# Exploring a nanobody's interface with a blue copper domain protein

The target is a blue (type 1) copper domain-containing protein from Nitrospirota. The modelled binding site consists mostly of loops, with a few strand residues.

Target sequence: MGAPLSKVEITIHDRQHGYETVGLTMPSHDTVIVVRNQDTVTHGFASNLFKDIEVRMEGGTEVKGKRFRSFHVDPGKTMTLHFETAPSKFDPVTGVAESLRYALWCDIHPEVKGELYIIETKGEIGGG

Starting nanobody (VHH): EVQLVESGGGLVQAGGSLRLSCVASGIDISNDPMAWYRQPPGNERDWVATILPDKTEYADSVKGRFTVSRDNAKNTLYLQMNSLEPEDTATYYCWDIYDMIWGQGTLVTVSS

Predicted starting complex, target first:
């Protein structure tokens, strides 16, 4: 139908263990991130990935700050974030598209962190 | 210039009470999500309490003893600390979640 779909699952067990991330996404994929808050307090989910893109969120609350977007998920709840990743960008010198890494963090508890990878596959050059 | 300045710390006997203040200047923290953290001597900063638009949340170790509140007219966040224990000894910091700004800290020492 449209772009391929990727699913990333993130579990927040507590404040000490950070984000447990399962899965990855790829360039030009429809991406759903499922965020499960298993802790007893509200956690935020922030990333520079979301700064200038359309994000469809269910099950959480968007926090509109001055400098970044964050999505809050209540204790025991699951939130989903749906967005489309950008197409591959090829380095003009090497001709290779690189995988990208985005920091994820809790804006409420900034010590709770994780990472999201957008993985370029073997067919990076010309493979699309 | 943007600052958060905590005050109200000091030396207090176990079982006593203190009220901490966090006054913001250069920014308006009215209705901002805010938090209190504390750093015990020789330890990492640890979460104490959060005030969100629709609720407040507390670490288990302080529930029932500490109350977070704010006065938007004074651009100020408060932490009322009751039934203090020596384990509450720490430097207390306020945290503005929207702006990602820490305050300077105020030291609380609870003696036995």
């Amino acid at each position: 139908m449209g772009a391929p779909l990727s699913k990333v699952e993130i579990t927040i067990h507590d404040r000490q263990h950070g984000y447990e991330t399962v899965g990855l996404t790829m360039p030009s994929h429809d991406t759903v991130i499922v965020v499960r808050n298993q802790d007893t307090v509200t956690h935020g989910f922030a990333s520079n990935l979301f700064k200038d893109i359309e994000v469809r969120m269910e099950g959480g609350t968007e926090v509109k700050g001055k400098r970044f977007r964050s999505f809050h998920v209540d204790p025991g709840k699951t939130m989903t974030l749906h967005f489309e990743t950008a197409p591959s960008k090829f380095d003009p010198v090497t001709g290779v598209a690189e995988s990208l890494r985005y920091a994820l963090w809790c804006d409420i508890h900034p010590e709770v962190k994780g990472e999201l990878y957008i993985i370029e596959t073997k067919g990076e050059i010309g493979g699309g | 210039e943007v600052q958060l300045v905590e005050s109200g710390g000091g030396l207090v006997q176990a079982g006593g009470s203190l009220r901490l203040s966090c006054v913001a200047s250069g920014i308006d923290i009215s209705n901002d999500p805010m938090a209190w953290y504390r750093q015990p001597p020789g330890n990492e900063r640890d979460w104490v309490a959060t005030i969100l638009p629709d609720k407040t949340e507390y670490a288990d170790s302080v529930k029932g003893r500490f109350t977070v509140s704010r006065d938007n007219a004074k651009n100020t966040l408060y932490l009322q600390m009751n039934s203090l224990e020596p384990e509450d000894t720490a430097t207390y910091y306020c945290w503005d979640i929207y702006d990602m700004i820490w305050g300077q800290g105020t030291l609380v020492t609870v003696s036995s």

Numbering runs sequentially along each chain, without an antibody scheme. All structures and outcomes here are computed, and none has been confirmed by experiment.

At the start, the binder's CDR2 faces target T42, D74 and I108, its CDR3 reaches target V63 to F68 and D107 to P110, and its framework meets target R15 and E111, among others.

## Design 1: T50->L + Y98->D

Q: What do leucine in CDR2 and aspartate in CDR3 do together?

A: T50->L + Y98->D leaves predicted stability about the same and is not kept. Leucine rests on target I108 as threonine did, while the shorter aspartate touches target G65 but no longer V63. Some contacts disappear elsewhere, including binder W95's hydrogen bond to the target D107 backbone, without evident cost.

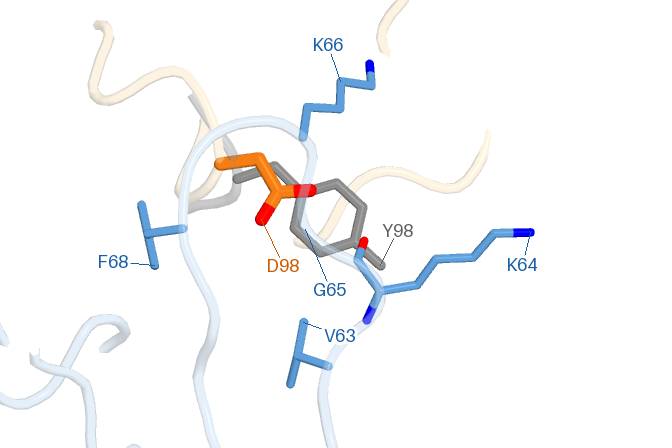
Y98->D beside target V63 to K66 and F68, with the old side chain gray, the new one orange and target residues blue. These views use one predicted model apiece and draw its polar contacts as dashes; only those that persist from model to model count as bonds in the text.

## Design 2: I97->H

Q: How does histidine fare at this CDR3 position?

A: I97->H is predicted to destabilize the complex severely. Isoleucine lies against target D107 and I108, and a polar ring may suit that partly greasy patch poorly. The variant cannot be placed reliably, so its contacts are unknown.

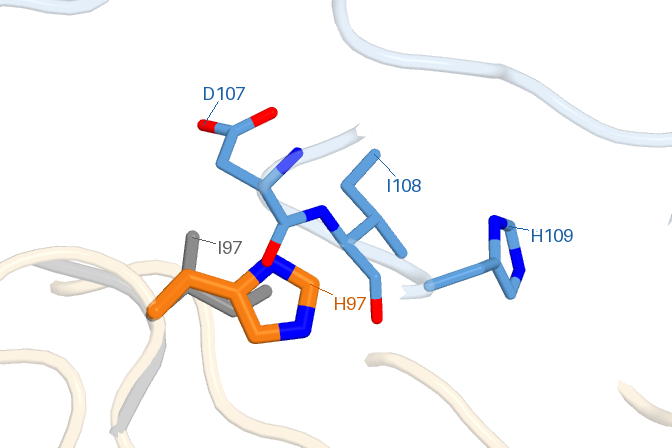
I97->H overlaid on the earlier pose, near target D107, I108 and H109.

## Design 3: E57->L + D99->N

Q: What if two acidic binder residues become neutral?

A: Strong destabilization is predicted for E57->L + D99->N, with no dependable binding arrangement. In CDR2, E57 touched target V41 and hydrogen-bonded to T42, bonding that leucine's side chain cannot supply. CDR3's D99 had a backbone hydrogen bond with target R67. Neither substitution can be blamed alone.

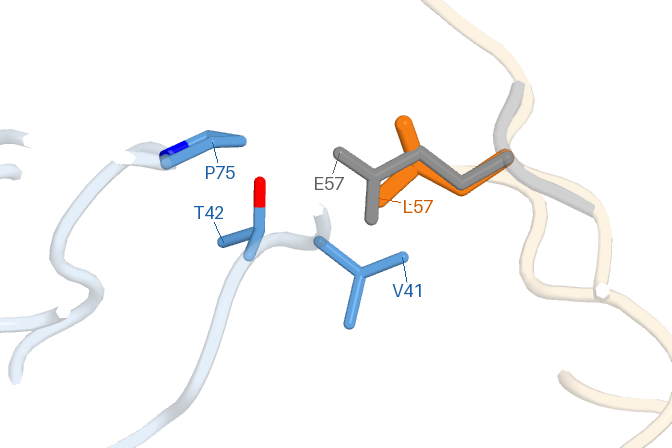
E57->L overlaid on the earlier pose, near target V41, T42 and P75.

## Design 4: D28->N

Q: Does removing a charge in CDR1 matter?

A: D28->N is predicted to stabilize the complex and becomes the running best. Neither residue contacts the target steadily, so the effect is probably indirect. Binder L52 now reaches target I108, and binder Y98 leaves target V63 while gaining packing and a backbone hydrogen bond with K66.

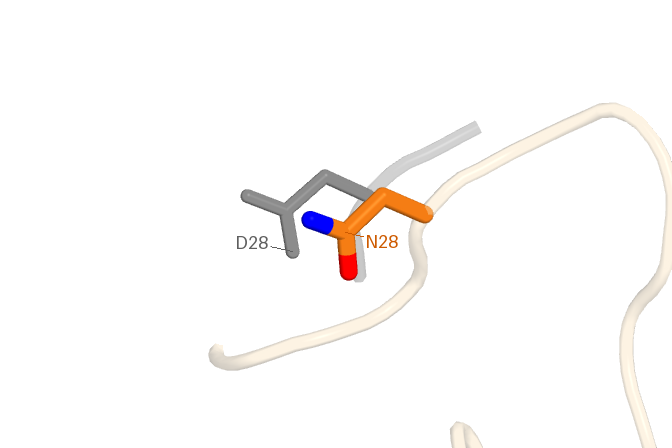
D28->N, with no target residue near enough to draw.

## Design 5: L52->Q

Q: What happens when this CDR2 leucine turns polar?

A: L52->Q greatly destabilizes the modelled complex. Leucine sat against target T42 and I108, whereas glutamine only grazes them and H72, suggesting that nonpolar packing matters here. Binder W95 also loses its hydrogen bond to target D107, though design 1 tolerates that.

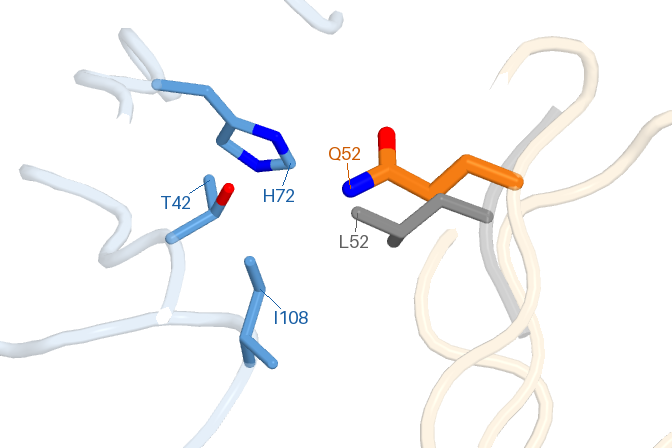
L52->Q beside target T42, H72 and I108.

## Design 6: T50->N

Q: How does asparagine compare with threonine in CDR2?

A: T50->N makes little difference to predicted stability, so T50 stays. Asparagine meets target I108 just as threonine and leucine do, which suggests an undemanding contact.

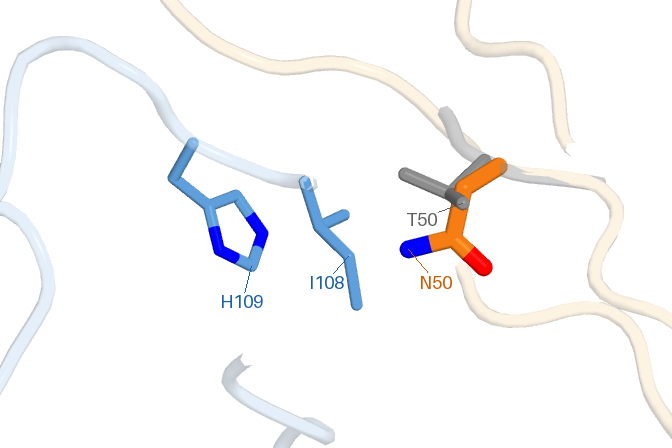
T50->N beside target I108 and H109.

## Design 7: Y98->I

Q: What if CDR3 trades this aromatic ring for a branched side chain?

A: Y98->I is predicted to be roughly neutral and is set aside. Tyrosine covered target K64 to K66. Isoleucine packs only against G65 but preserves the backbone hydrogen bond with K66. Binder D99 picks up target K66, while binder L52 loses target I108.

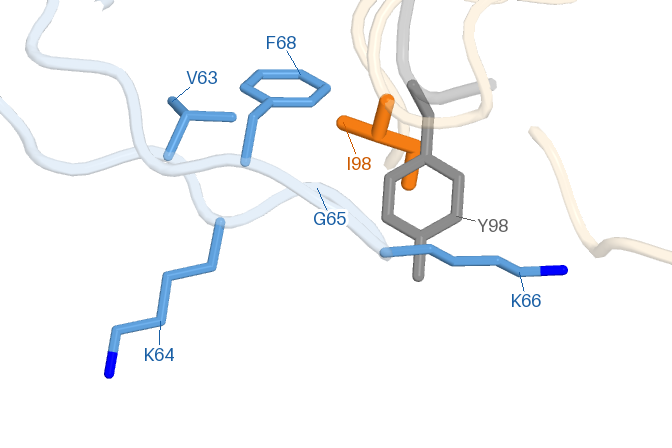
Y98->I beside target V63 to K66 and F68.

## Design 8: D54->G + Y98->R

Q: What comes of glycine in CDR2 with arginine in CDR3?

A: D54->G + Y98->R is predicted to stabilize the complex, and both join N28 in the running best. Position 54 has no steady target contact before or after. Arginine retains the backbone hydrogen bond with target K66 but gives up tyrosine's packing, so the contacts do not explain the gain.

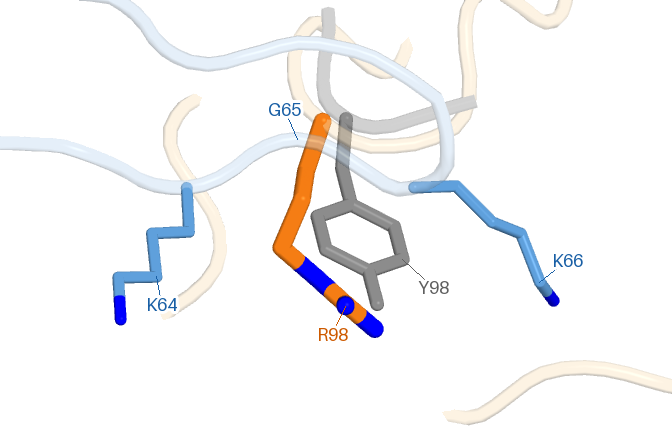
Y98->R beside target K64, G65 and K66.

## Design 9: K55->R

Q: What does exchanging one positive CDR2 residue for another do?

A: K55->R is predicted to destabilize the complex sharply, leaving the binder's placement uncertain. Lysine made a hydrogen bond to target T42 and a salt bridge with D74. Arginine keeps the charge, but its broad, flat tip may not fit.

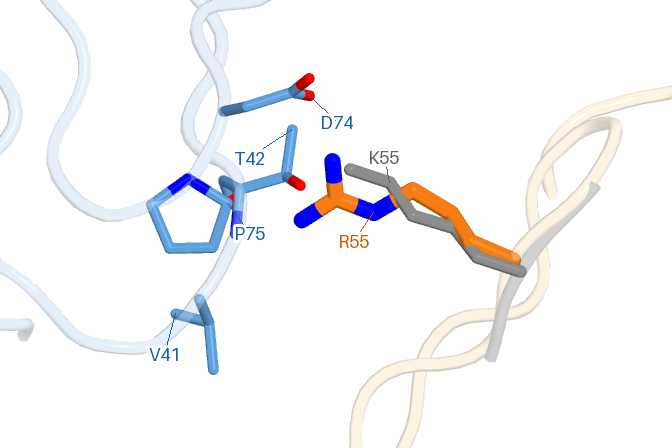
K55->R overlaid on the earlier pose, near target V41, T42, D74 and P75.

## Design 10: R98->T

Q: How does a small polar residue fare here in CDR3?

A: For R98->T, the prediction is major destabilization and no trustworthy pose. Threonine's branching might disturb the backbone hydrogen bond arginine made with target K66, but similarly branched isoleucine preserves it in design 7. The cause remains unclear.

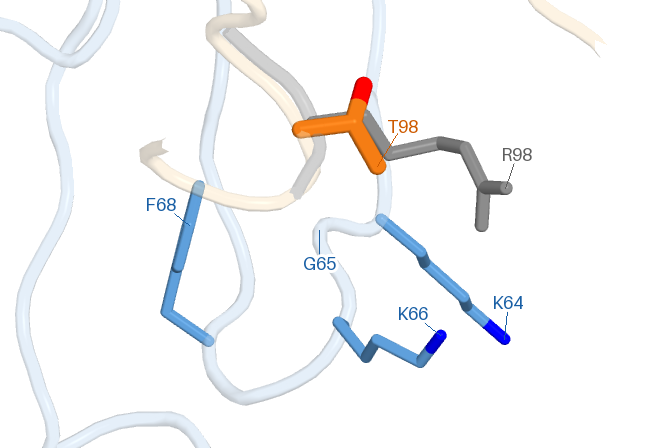
R98->T overlaid on the earlier pose, near target K64 to K66 and F68.

## Design 11: K55->L

Q: What if the CDR2 lysine becomes hydrophobic?

A: K55->L is expected to destabilize the complex heavily, and no reliable arrangement emerges. Leucine can reproduce neither lysine's hydrogen bond to target T42 nor its salt bridge with D74. Together with design 9, this suggests that both charge and shape count.

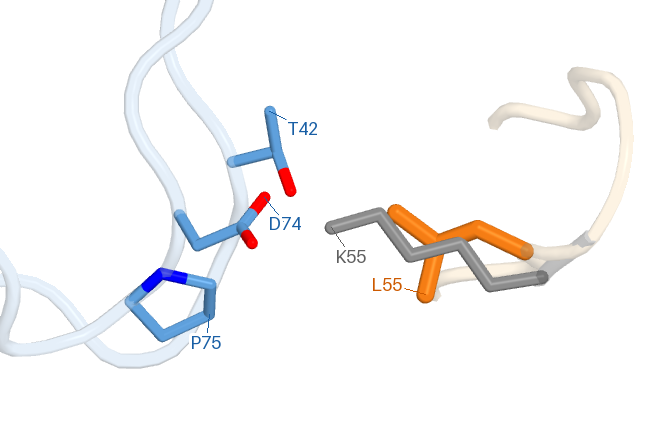
K55->L overlaid on the earlier pose, near target T42, D74 and P75.

## Design 12: E57->F + R98->I

Q: What follows when charged residues in CDR2 and CDR3 turn nonpolar?

A: E57->F + R98->I brings a large predicted destabilization, with the new contacts unresolved. Phenylalanine cannot replace glutamate's hydrogen bonding to target T42, a plausible cause. However, arginine beside target K66 is replaced too, so the effects cannot be separated.

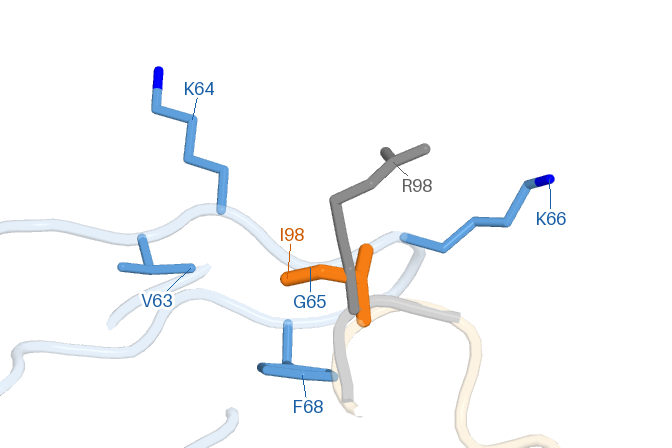
R98->I overlaid on the earlier pose, near target V63 to K66 and F68.

## Design 13: R98->Y

Q: What happens if tyrosine returns while binder G54 stays?

A: R98->Y is predicted to destabilize the complex, so arginine remains. Tyrosine regains packing along target K64 to K66 and keeps the backbone hydrogen bond, yet fares worse. This isolates a benefit from R98 that the contacts do not account for.

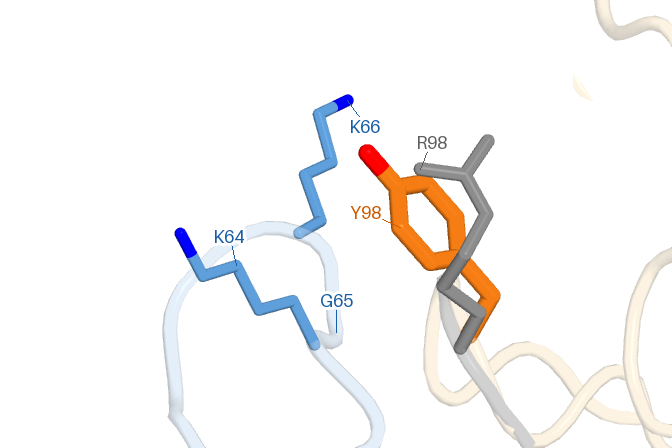
R98->Y beside target K64, G65 and K66.

## Design 14: A59->L

Q: Does extra bulk at this CDR2 position matter?

A: Predicted stability is essentially unchanged by A59->L, which is not adopted. Like alanine, leucine only brushes target R15. Binder D46 now sits near the like-charged target E111, with no clear penalty.

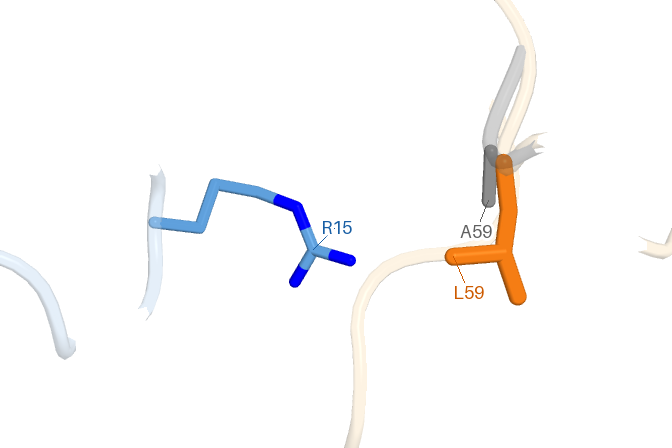
A59->L beside target R15.

## Design 15: L52->I + A59->Y

Q: How do a leucine isomer and a new ring affect CDR2?

A: L52->I + A59->Y is predicted to destabilize the complex markedly. Isoleucine loses leucine's contact with target I108 and scarcely reaches T42, while tyrosine, like alanine, skims target R15. Position 52 is the likelier cause, though it is not isolated.

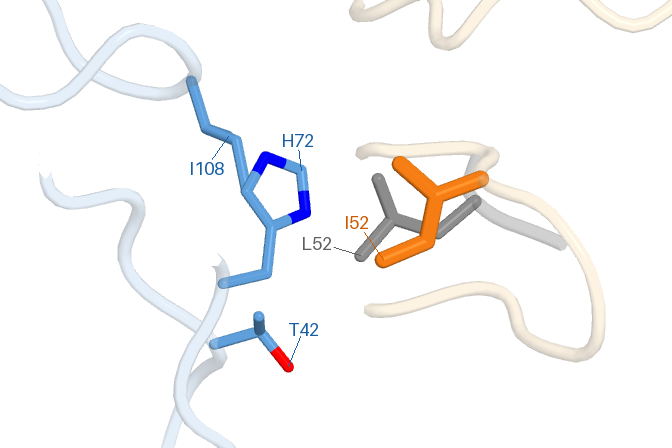
L52->I beside target T42, H72 and I108.

## Design 16: A59->E

Q: What does a negative charge near target R15 do?

A: A59->E neither clearly stabilizes nor destabilizes the modelled complex, and the running best stands. Glutamate touches target R15 as faintly as alanine did and forms no salt bridge. Binder D46 again approaches target E111.

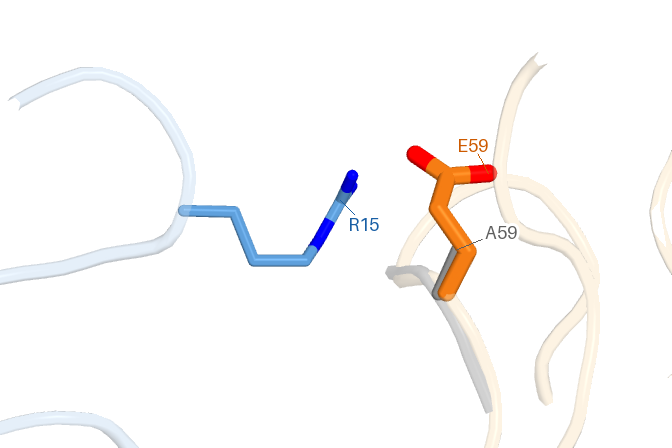
A59->E beside target R15.

## The overall best

Design 8, carrying D28->N + D54->G + Y98->R, is predicted to form a far more stable complex than the starting nanobody. Confidence in its modelled interface is moderate.

Final sequence: EVQLVESGGGLVQAGGSLRLSCVASGINISNDPMAWYRQPPGNERDWVATILPGKTEYADSVKGRFTVSRDNAKNTLYLQMNSLEPEDTATYYCWDIRDMIWGQGTLVTVSS

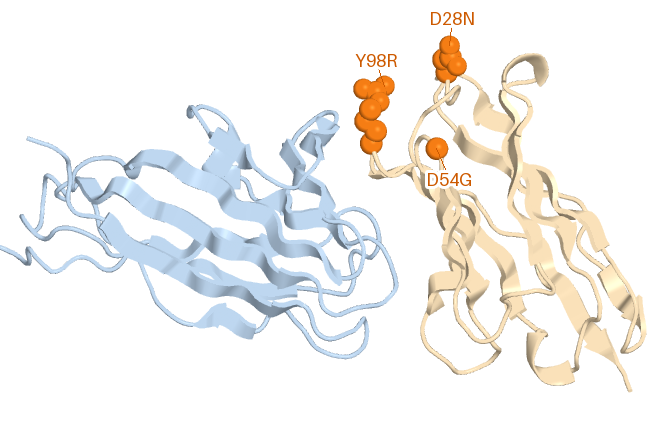
The whole final complex, with the target pale blue, the binder pale orange and the substituted side chains as orange spheres.

## What this target wants from a binder

The predictions favor a closely fitted CDR2: nonpolar L52 against target T42 and I108, K55 linking target T42 and D74, and probably E57 hydrogen-bonding to target T42, although it is changed only in pairs. In CDR3, they favor hydrophobic I97 against target D107 and I108, and R98 with its backbone bonded to target K66. Away from the interface, neutral N28 is preferred to aspartate, while G54's own contribution is unresolved.

The remaining contacts come largely from binder residues that are never varied. Y37 hydrogen-bonds to target I108 and E111, and D46 pairs with target R15. Bulky W47 covers target R15, V41 and H109, while binder W95 and M100 rest on target P110 and F68, respectively.

Binder positions 50 and 59 accept some variety without predicted gain. The predictions argue against glutamine at 52, histidine at 97, threonine or a return to tyrosine at 98, and replacing K55 with leucine or even arginine.